User: The target is a YwqK family toxin-antitoxin system antitoxin from an Ignavibacteria bacterium.

Target sequence: MNDQLHRENGPAVELTDGHKKWYLNGKLHRGDGPAVEYVNGSKHWYLNGIRHREDGPAIEYGNGDRLWYLNGELHREDGPAKERANGNKYWYLNGNEIEYDPATWDHRVQESHVENIMND

Starting nanobody binder, numbered sequentially: QVQLQESGGGLVQPGGSLRLSCAASGSIDDEASLGWYRQVPGKERELVATILGEGDTDFADSARGRFTISRGNAKNTVYLQMNNLKPEDTAVYYCWSLSDGGIAVETWGQGTQVTVSS

This is the structural model for those sequences.
Amino acid sequence: MNDQLHRENGPAVELTDGHKKWYLNGKLHRGDGPAVEYVNGSKHWYLNGIRHREDGPAIEYGNGDRLWYLNGELHREDGPAKERANGNKYWYLNGNEIEYDPATWDHRVQESHVENIMND
Amino acid sequence: QVQLQESGGGLVQPGGSLRLSCAASGSIDDEASLGWYRQVPGKERELVATILGEGDTDFADSARGRFTISRGNAKNTVYLQMNNLKPEDTAVYYCWSLSDGGIAVETWGQGTQVTVSS
């Protein structure tokens, strides 16, 4: 096993042929971009070992699939949290798949905010 | 935690083929990455191929065009088909996964020796 490097905002480990991983304290981590960049262009965002991205999909596959995660859970409020390259779309809030209904979606989003506050 | 078990290594003549298999135990996330790295003694472990998500693939330049990677139907097995093998492909091949149930965990197999006689 290769020794881990501790870096913020730069490659902590670079693999041959351009595959890149960023680590902080032994966990995948990068604050200003994807923490794993594959040669085929796939990009995966992690903070402290946890899939997370607030301003876009936390997984961008080279084949065009896109998945949104917050704090390790599939989650997206302004659209589907999974967008497959074949056009299939799936909505999630806090890791739970929701059957999408435009008439009720905003209410489901508000419920997810209240539920989080009460559980904190 | 995922545990990985490789099989299929061995001795082969130049130009020959081998198929490596890796079985993952435990629950594998659908978005897990699985793949193969290799290591020649005295050198760093290097990427060979990965398979991501629903079949997005990634290859090192040394493998592209000669090797293919695939997942089994249950998504807990990954295969590396190696064709037109060369002496430079001699190495220990390690199965690798990056999976999580919320926290990313890298897992490595114990390795399987591939030897291509010159």
């Amino acid at each position: 096993m290769n020794d881990q490097l501790h870096r913020e905002n730069g490659p902590a480990v670079e693999l041959t042929d351009g595959h890149k991983k960023w680590y902080l304290n032994g966990k995948l981590h990068r604050g200003d971009g994807p923490a794993v960049e594959y040669v085929n262009g796939s990009k995966h965002w992690y903070l402290n070992g946890i899939r997370h991205r607030e301003d876009g999909p936390a997984i961008e596959y080279g084949n065009g699939d896109r998945l949104w995660y917050l704090n390790g859970e599939l989650h997206r409020e302004d659209g589907p949290a999974k967008e497959r390259a074949n056009g299939n779309k799936y909505w999630y809030l806090n890791g739970n798949e929701i059957e999408y209904d435009p008439a009720t979606w905003d209410h489901r989003v508000q419920e997810s905010h209240v539920e989080n506050i009460m559980n904190d | 935690q995922v545990q990985l078990q490789e099989s299929g290594g061995g001795l082969v003549q130049p130009g020959g083929s081998l198929r490596l298999s890796c079985a993952a135990s435990g629950s594998i996330d659908d978005e897990a990455s699985l793949g193969w790295y290799r290591q020649v003694p005295g050198k760093e472990r290097e990427l060979v191929a990965t398979i991501l998500g629903e079949g997005d693939t990634d290859f090192a330049d040394s493998a592209r065009g000669r090797f293919t990677i695939s997942r089994g139907n249950a998504k807990n097995t990954v295969y590396l088909q190696m064709n037109n093998l060369k002496p430079e492909d001699t190495a220990v091949y390690y199965c690798w996964s990056l999976s999580d149930g919320g926290i990313a965990v890298e897992t490595w197999g114990q390795g399987t020796q591939v030897t291509v006689s010159s």

Every structure and effect here comes from comparing computed models, not from measurement.

The first variant changes the binder's leucine 52 to tyrosine. Leu52, in CDR2, packs against target Tyr38 and Tyr61. What does that do to the interaction?

Advisor: It is predicted to loosen it greatly, so the starting design remains the incumbent. No reliable pose emerges. The surroundings, as they stand, may not accommodate the ring.

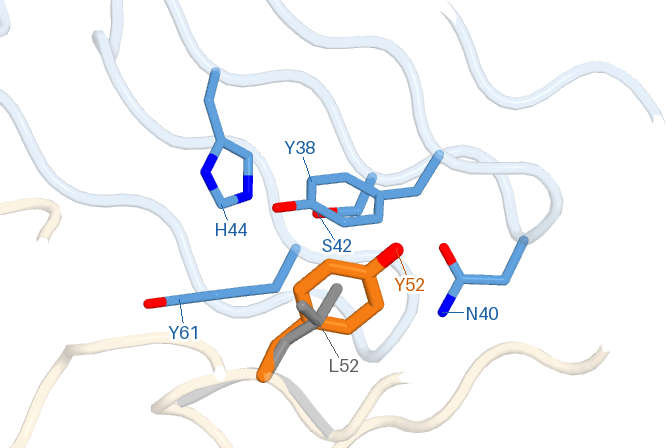
Leucine 52 to tyrosine, laid onto the earlier pose near target Tyr38 and Tyr61, with the old side chain gray, the new one orange and target residues blue. Only one of the repeated predictions is pictured each time, with dashes for its possible hydrogen bonds; only those that persist from model to model count as bonds in the text.

User: Next come glutamate 31 to glutamine, aspartate 58 to phenylalanine and aspartate 100 to glutamate. Binder Glu31 contacts target Arg51, Tyr61 and Leu67 and salt-bridges to Arg84. Asp58 hydrogen-bonds to the target backbone at Val39 and Asn40, and Asp100 pairs with Arg51. Is this variant worth pursuing?

Advisor: No, it is predicted to bind worse, and its placement is uncertain. Losing Glu31's charge or Asp58's hydrogen bonding could be responsible, but the effects can't be separated.

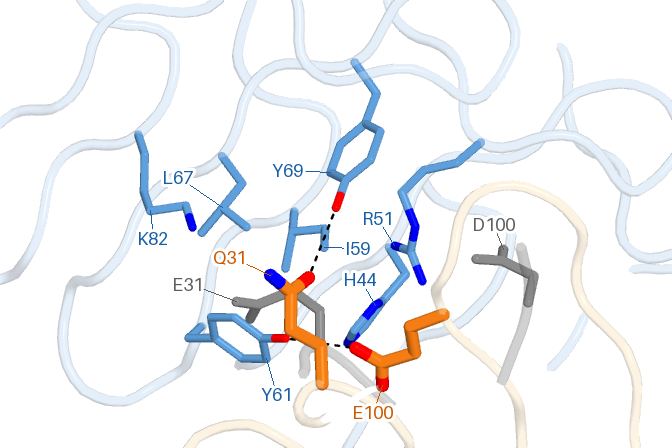
Glutamate 31 to glutamine and aspartate 100 to glutamate, with target Arg51, Tyr61 and Leu67.

User: Binder Ala104, in CDR3, rests on target Tyr46 and forms a backbone-to-backbone hydrogen bond with Gly49. If alanine 104 to aspartate were the only difference, would binding stay the same?

Advisor: No, predicted binding decreases, with no dependable pose. A backbone bond holds the chains close, probably leaving little room for a larger, charged group.

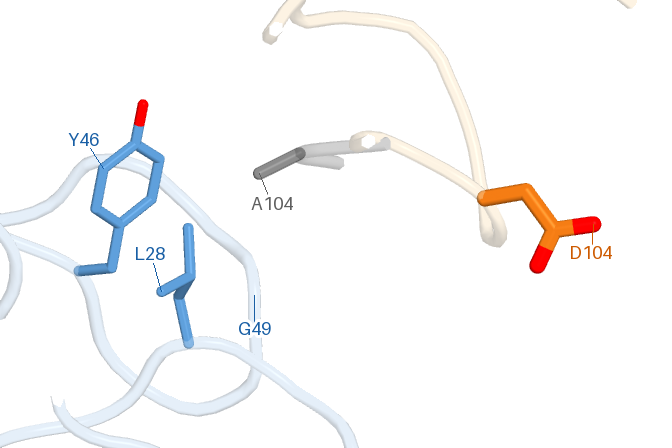
Alanine 104 to aspartate, laid onto the earlier pose beside target Leu28, Tyr46 and Gly49.

User: Binder Asp29, in CDR1, forms a salt bridge with target Arg51. Tell me whether aspartate 29 to asparagine leaves binding better or worse.

Advisor: Neither; modelled binding is about equal, and the incumbent stays. Asn29 has no lasting target contact, while binder Asp58 gains a hydrogen bond to target His19. The bridge seems dispensable, perhaps because binder Asp100 also pairs with Arg51.

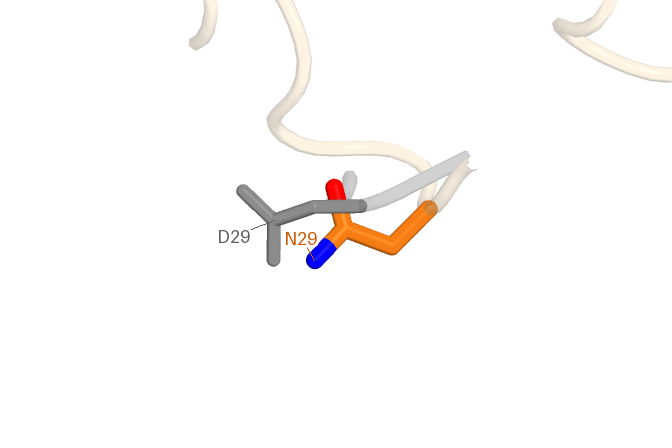
Aspartate 29 to asparagine, with the old binder laid onto the new pose and no target residue near enough to draw.

User: Suppose the incumbent acquires aspartate 29 to proline, glycine 53 to glutamate and aspartate 58 to asparagine. Asp29 pairs with target Arg51, Gly53 grazes Tyr61, and Asp58 holds Val39 and Asn40. Which way would binding move?

Advisor: Sharply downward, the prediction says, with no convincing pose. Proline restricts the backbone and replacing glycine removes flexibility, so either loop might be distorted. No single mutation can be blamed.

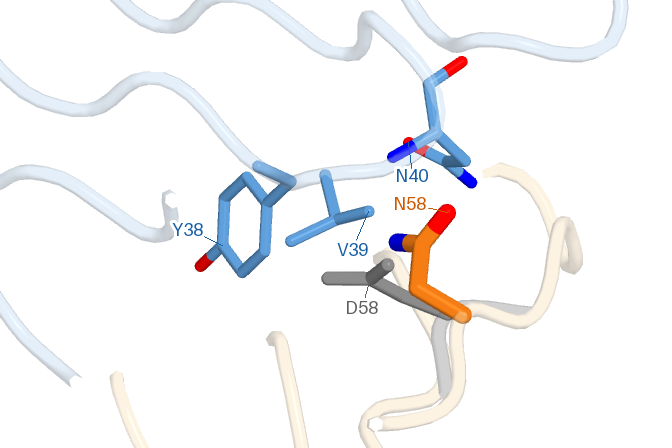
Aspartate 58 to asparagine, laid onto the earlier pose by target Tyr38, Val39 and Asn40.

User: Now take glycine 53 to asparagine, glutamate 54 to glycine and aspartate 58 to glutamate, all in CDR2. Gly53 and Asp58 sit as before, and Glu54 salt-bridges to target Arg84. What happens to the interaction?

Advisor: It loosens greatly in the model, which finds no trustworthy pose. Shifting the glycine along could reshape the loop, though the missing Glu54 side chain or the longer acid at 58 may also matter.

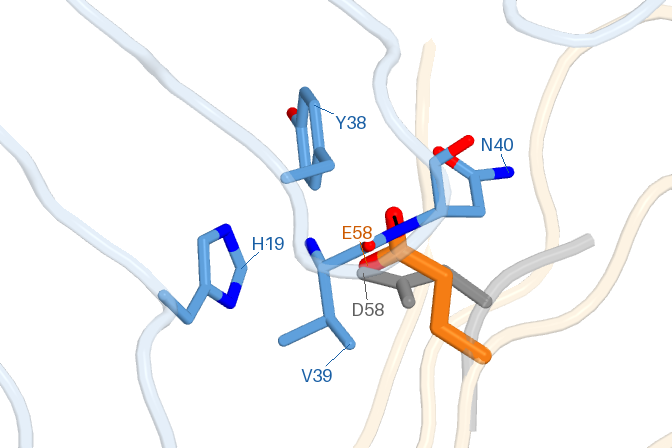
Aspartate 58 to glutamate, with target His19, Val39 and Asn40.

User: Back to binder Ala104, against target Tyr46 and Gly49. Is alanine 104 to histidine worth pursuing?

Advisor: No, it is expected to bind worse, again without a settled pose. Aspartate and histidine differ chemically but are both larger than alanine, which suggests limited space.

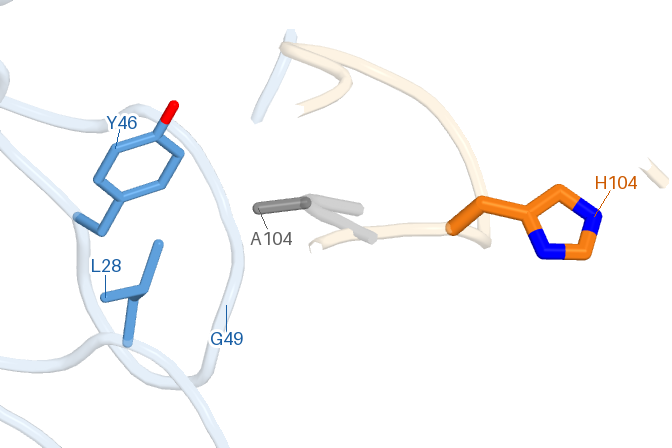
Alanine 104 to histidine, laid onto the earlier pose near target Leu28, Tyr46 and Gly49.

User: Consider serine 33 to threonine, leucine 34 to methionine and serine 99 to asparagine. Binder Ser33 hydrogen-bonds to target Tyr38, and the others make no steady contact. With only these differences, would binding remain the same?

Advisor: No, predicted binding increases, and this becomes the incumbent. Thr33 packs against Tyr38, plausibly helped by its extra methyl group. Met34 and Asn99 make no lasting target contact but could influence loop shape, so the credit belongs to the set.

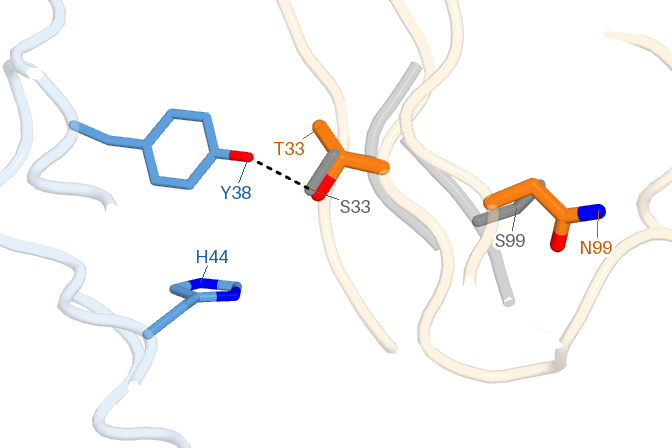
Serine 33 to threonine and serine 99 to asparagine, with target Tyr38 and His44.

User: With binder Thr33 now lying against target Tyr38, does threonine 33 to asparagine leave binding better or worse?

Advisor: Worse, by prediction, so threonine stays. Asn33 hydrogen-bonds to Tyr38 but gives up the packing. A snug fit against that ring appears more valuable than a polar link alone.

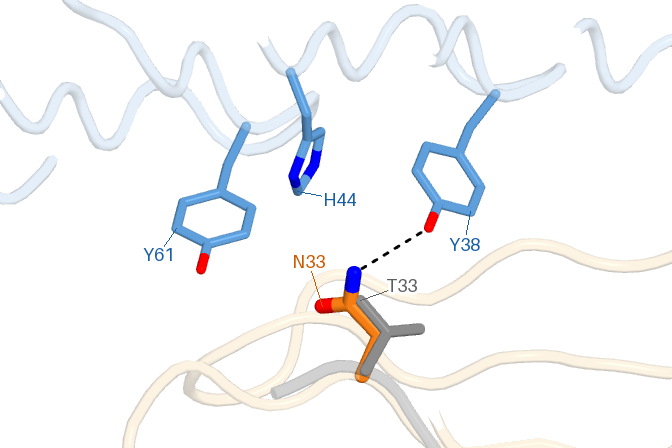
Threonine 33 to asparagine, with target Tyr38, His44 and Tyr61.

User: Binder Leu98, in CDR3, packs against target Leu28. If the incumbent acquired leucine 98 to arginine, where would binding go?

Advisor: Far downward, most likely; the model cannot place the binder reliably. Arginine probably brings a long, charged side chain into a spot suited to hydrophobic contact.

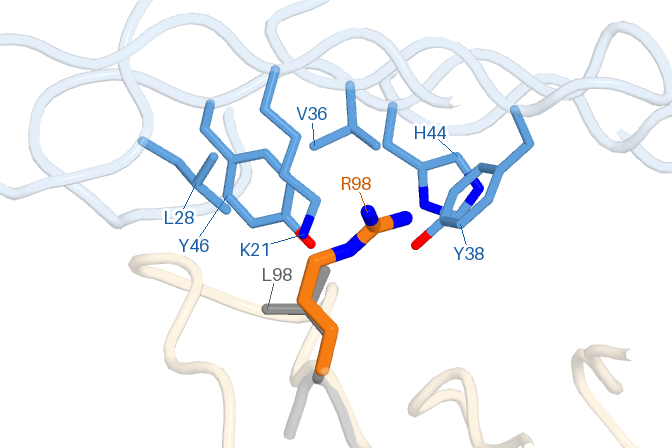
Leucine 98 to arginine, laid onto the earlier pose among target Lys21, Leu28, Val36 and Tyr46.

User: Say what alanine 104 to tyrosine does, given that binder Ala104 sits against target Tyr46 and Gly49.

Advisor: It is predicted to loosen the interaction severely, leaving no credible pose. As with aspartate and histidine, the likely trouble is bulk that prevents a close backbone approach.

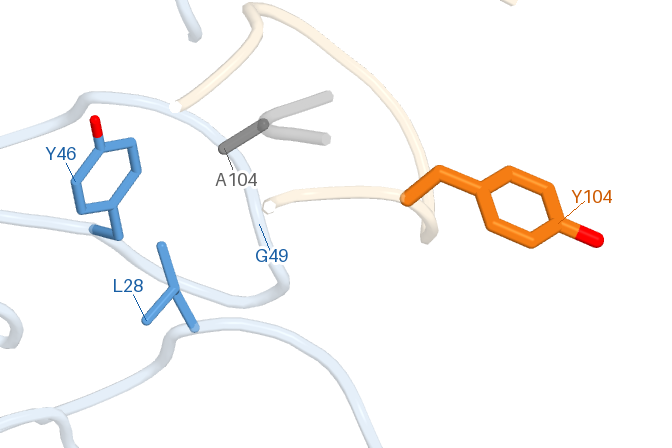
Alanine 104 to tyrosine, laid onto the earlier pose next to target Leu28, Tyr46 and Gly49.

User: Binder Gly53 only brushes target Tyr61. Is glycine 53 to phenylalanine worth pursuing?

Advisor: No, computed binding is far worse and the pose is unresolved. Here the glycine is replaced alone, suggesting that CDR2 needs its small size or backbone freedom. That would also fit the earlier variants carrying glutamate or asparagine there.

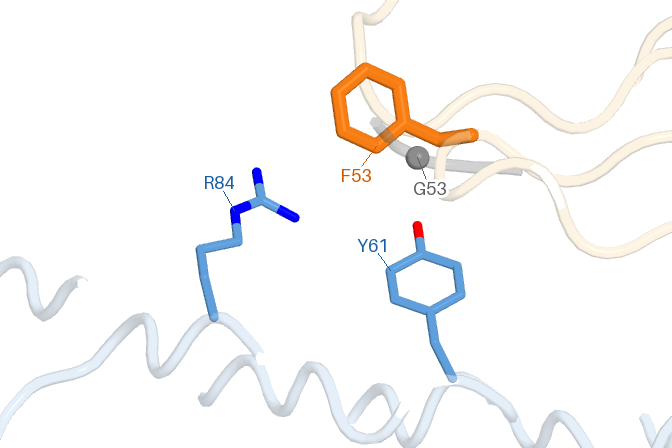
Glycine 53 to phenylalanine, with target Tyr61 and Arg84.

User: Binder Glu106, in CDR3, salt-bridges to target Lys21 and hydrogen-bonds to Tyr23. Would binding be unchanged with glutamate 106 to aspartate?

Advisor: No, it is predicted to decrease. Asp106 keeps both links but lies close to the like-charged target Asp17. Binder residues 54, 57 and 58 also lose contacts with target Arg84, Asn40 and Val39, respectively. The shorter side chain may pull the binder out of position while adding repulsion.

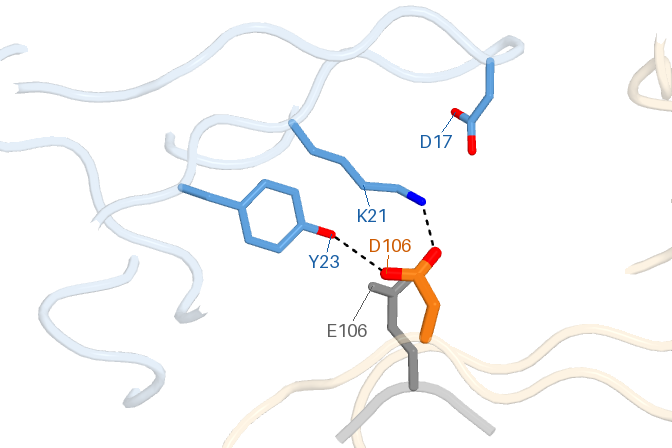
Glutamate 106 to aspartate, with target Asp17, Lys21 and Tyr23.

User: Binder Leu52 still packs against target Tyr38 and Tyr61. On the present incumbent, does leucine 52 to tyrosine leave binding better or worse?

Advisor: Far better in the prediction, making this the new incumbent. Tyr52 packs against target His19, Tyr38 and Asn40 and hydrogen-bonds to the Asn40 backbone. Binder Thr50 gains packing and a hydrogen bond with His19, and Glu31 reaches target Ile59. Meanwhile, binder Glu54 leaves Arg84, and Asp56 loses its bond to target Gly62.

The same mutation was predicted to be very harmful in the starting design. Only binder positions 33, 34 and 99 differ, so they apparently let the ring settle. Thr33, which also touches Tyr38, is a plausible but unproven contributor.

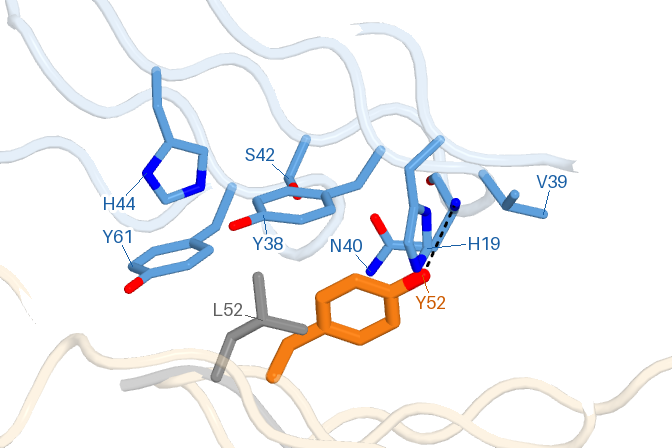
Leucine 52 to tyrosine, with target His19, Tyr38, Asn40 and Tyr61.

User: Imagine adding threonine 50 to histidine, aspartate 58 to glutamine and isoleucine 103 to valine. Binder Thr50 engages target His19, Asp58 now just skims Val39 and Asn40, and Ile103 rests on Gly49. Which direction would binding take?

Advisor: Steeply downward, according to the model, so none is kept. His50 packs against target Tyr38 instead of His19, Gln58 makes only glancing contact, and Val103 stays on Gly49. Binder Thr33 loses Tyr38, and Tyr52 trades His19 for Tyr61. Histidine may crowd this cluster, although it isn't tested alone.

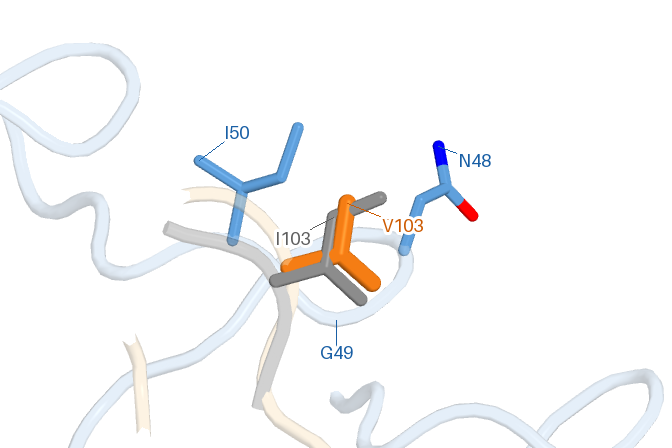
Isoleucine 103 to valine, with target Asn48, Gly49 and Ile50.

User: Binder Tyr52 touches target His19, Tyr38 and Asn40, with a hydrogen bond to the Asn40 backbone. What does tyrosine 52 to phenylalanine do?

Advisor: It greatly loosens the modelled interaction, so tyrosine stays. Phe52 still packs against Tyr38 and Asn40, but the hydrogen bond and His19 contact are gone. Only the hydroxyl is removed, so that group probably anchors the ring.

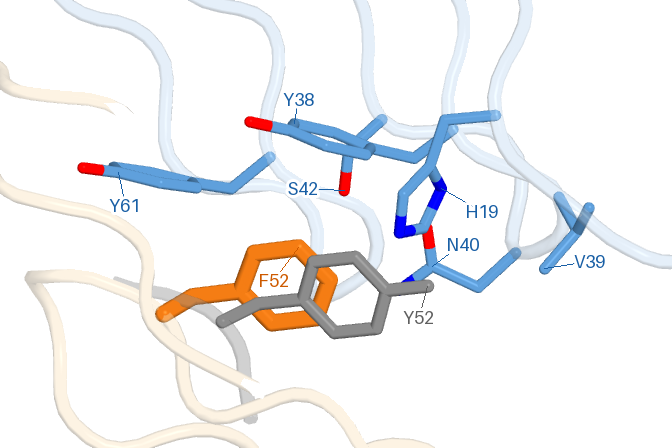
Tyrosine 52 to phenylalanine, with target His19, Tyr38 and Asn40.

User: Binder Glu54 now lies against target Tyr61 and Asn63. Is glutamate 54 to asparagine worth pursuing?

Advisor: Yes, it is predicted to bind better and becomes the incumbent. Asn54 keeps the Tyr61 packing and hydrogen-bonds to Asn63. With the Arg84 bridge already gone, a short amide seems more useful than a charge.

Elsewhere, binder Asp29 regains its bridge to target Arg51, Leu47 meets Val39, and Tyr52 shifts its hydrogen bond from the Asn40 backbone to the side chain. Binder Asp56 and Asp100 lose hydrogen bonds to target Asn40 and Tyr46, respectively.

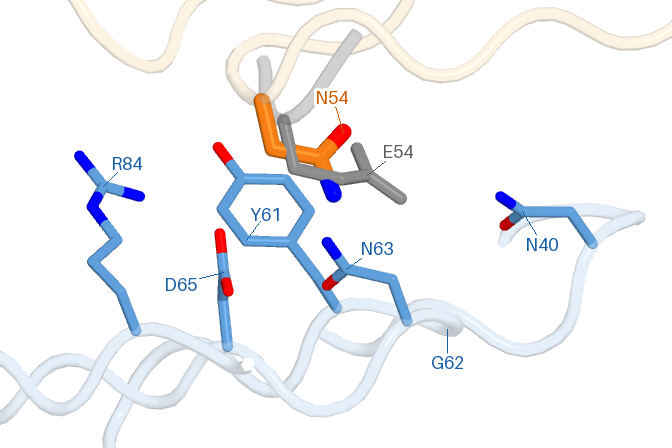
Glutamate 54 to asparagine, with target Tyr61, Asn63 and Arg84.

User: Given those contacts of binder Asn54 with target Tyr61 and Asn63, would binding remain the same after asparagine 54 to glutamine?

Advisor: No, it is expected to decrease. Gln54 packs against both but loses the hydrogen bond. Glutamine is as long as glutamate, so reach, and not neutrality alone, probably explains asparagine's advantage.

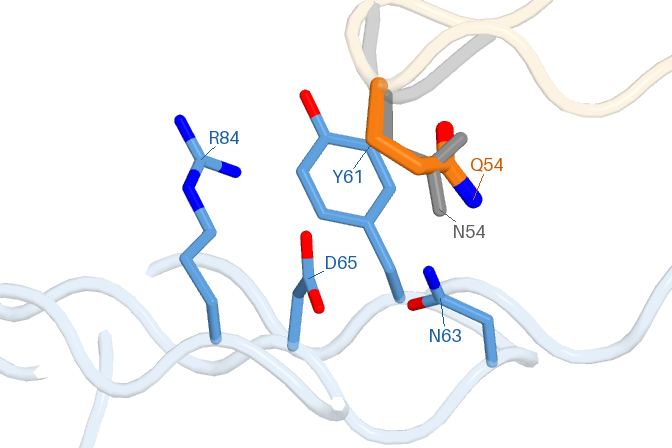
Asparagine 54 to glutamine, with target Tyr61 and Asn63.

User: Which design is best overall, and what does this target want from a binder?

Advisor: The best carries Thr33, Met34, Tyr52, Asn54 and Asn99. It is predicted to bind far better than the start, with a confidently modelled interface.

Final sequence: QVQLQESGGGLVQPGGSLRLSCAASGSIDDEATMGWYRQVPGKERELVATIYGNGDTDFADSARGRFTISRGNAKNTVYLQMNNLKPEDTAVYYCWSLNDGGIAVETWGQGTQVTVSS

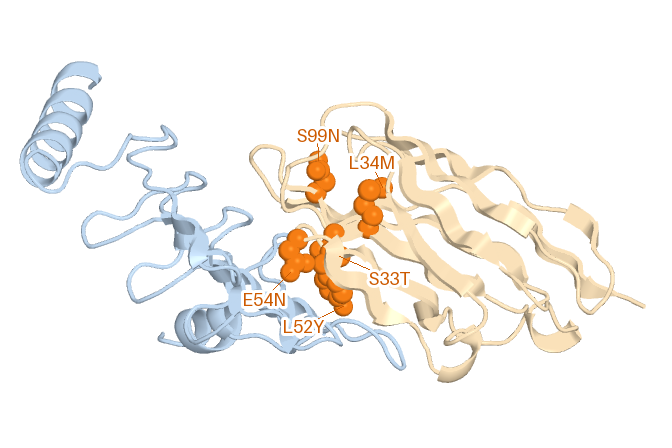
The final complex, with the target pale blue, the binder pale orange and side chains that differ from the start as orange spheres.

The predictions favor a close-fitting cluster around target His19, Tyr38 and Asn40. That means threonine at binder 33 and 50, and a hydroxyl-bearing tyrosine at 52, which helps only once Thr33, Met34 and Asn99 are present. Alongside, they favor glycine at 53 and a short amide at 54 for target Asn63.

In CDR3, they favor hydrophobic leucine at 98 against target Leu28, small alanine at 104 by Tyr46 and Gly49, and glutamate's full reach at 106 toward Lys21 and Tyr23. Binder Glu31 and Asp100 pair with target Arg84 and Arg51, though neither is tested alone, while Asp29's charge looks optional in the starting design.

The changes to avoid, on these predictions, are bulk at 53 or 104, arginine at 98, a shorter acid at 106, a longer amide at 54, asparagine at 33 and loss of the hydroxyl at 52.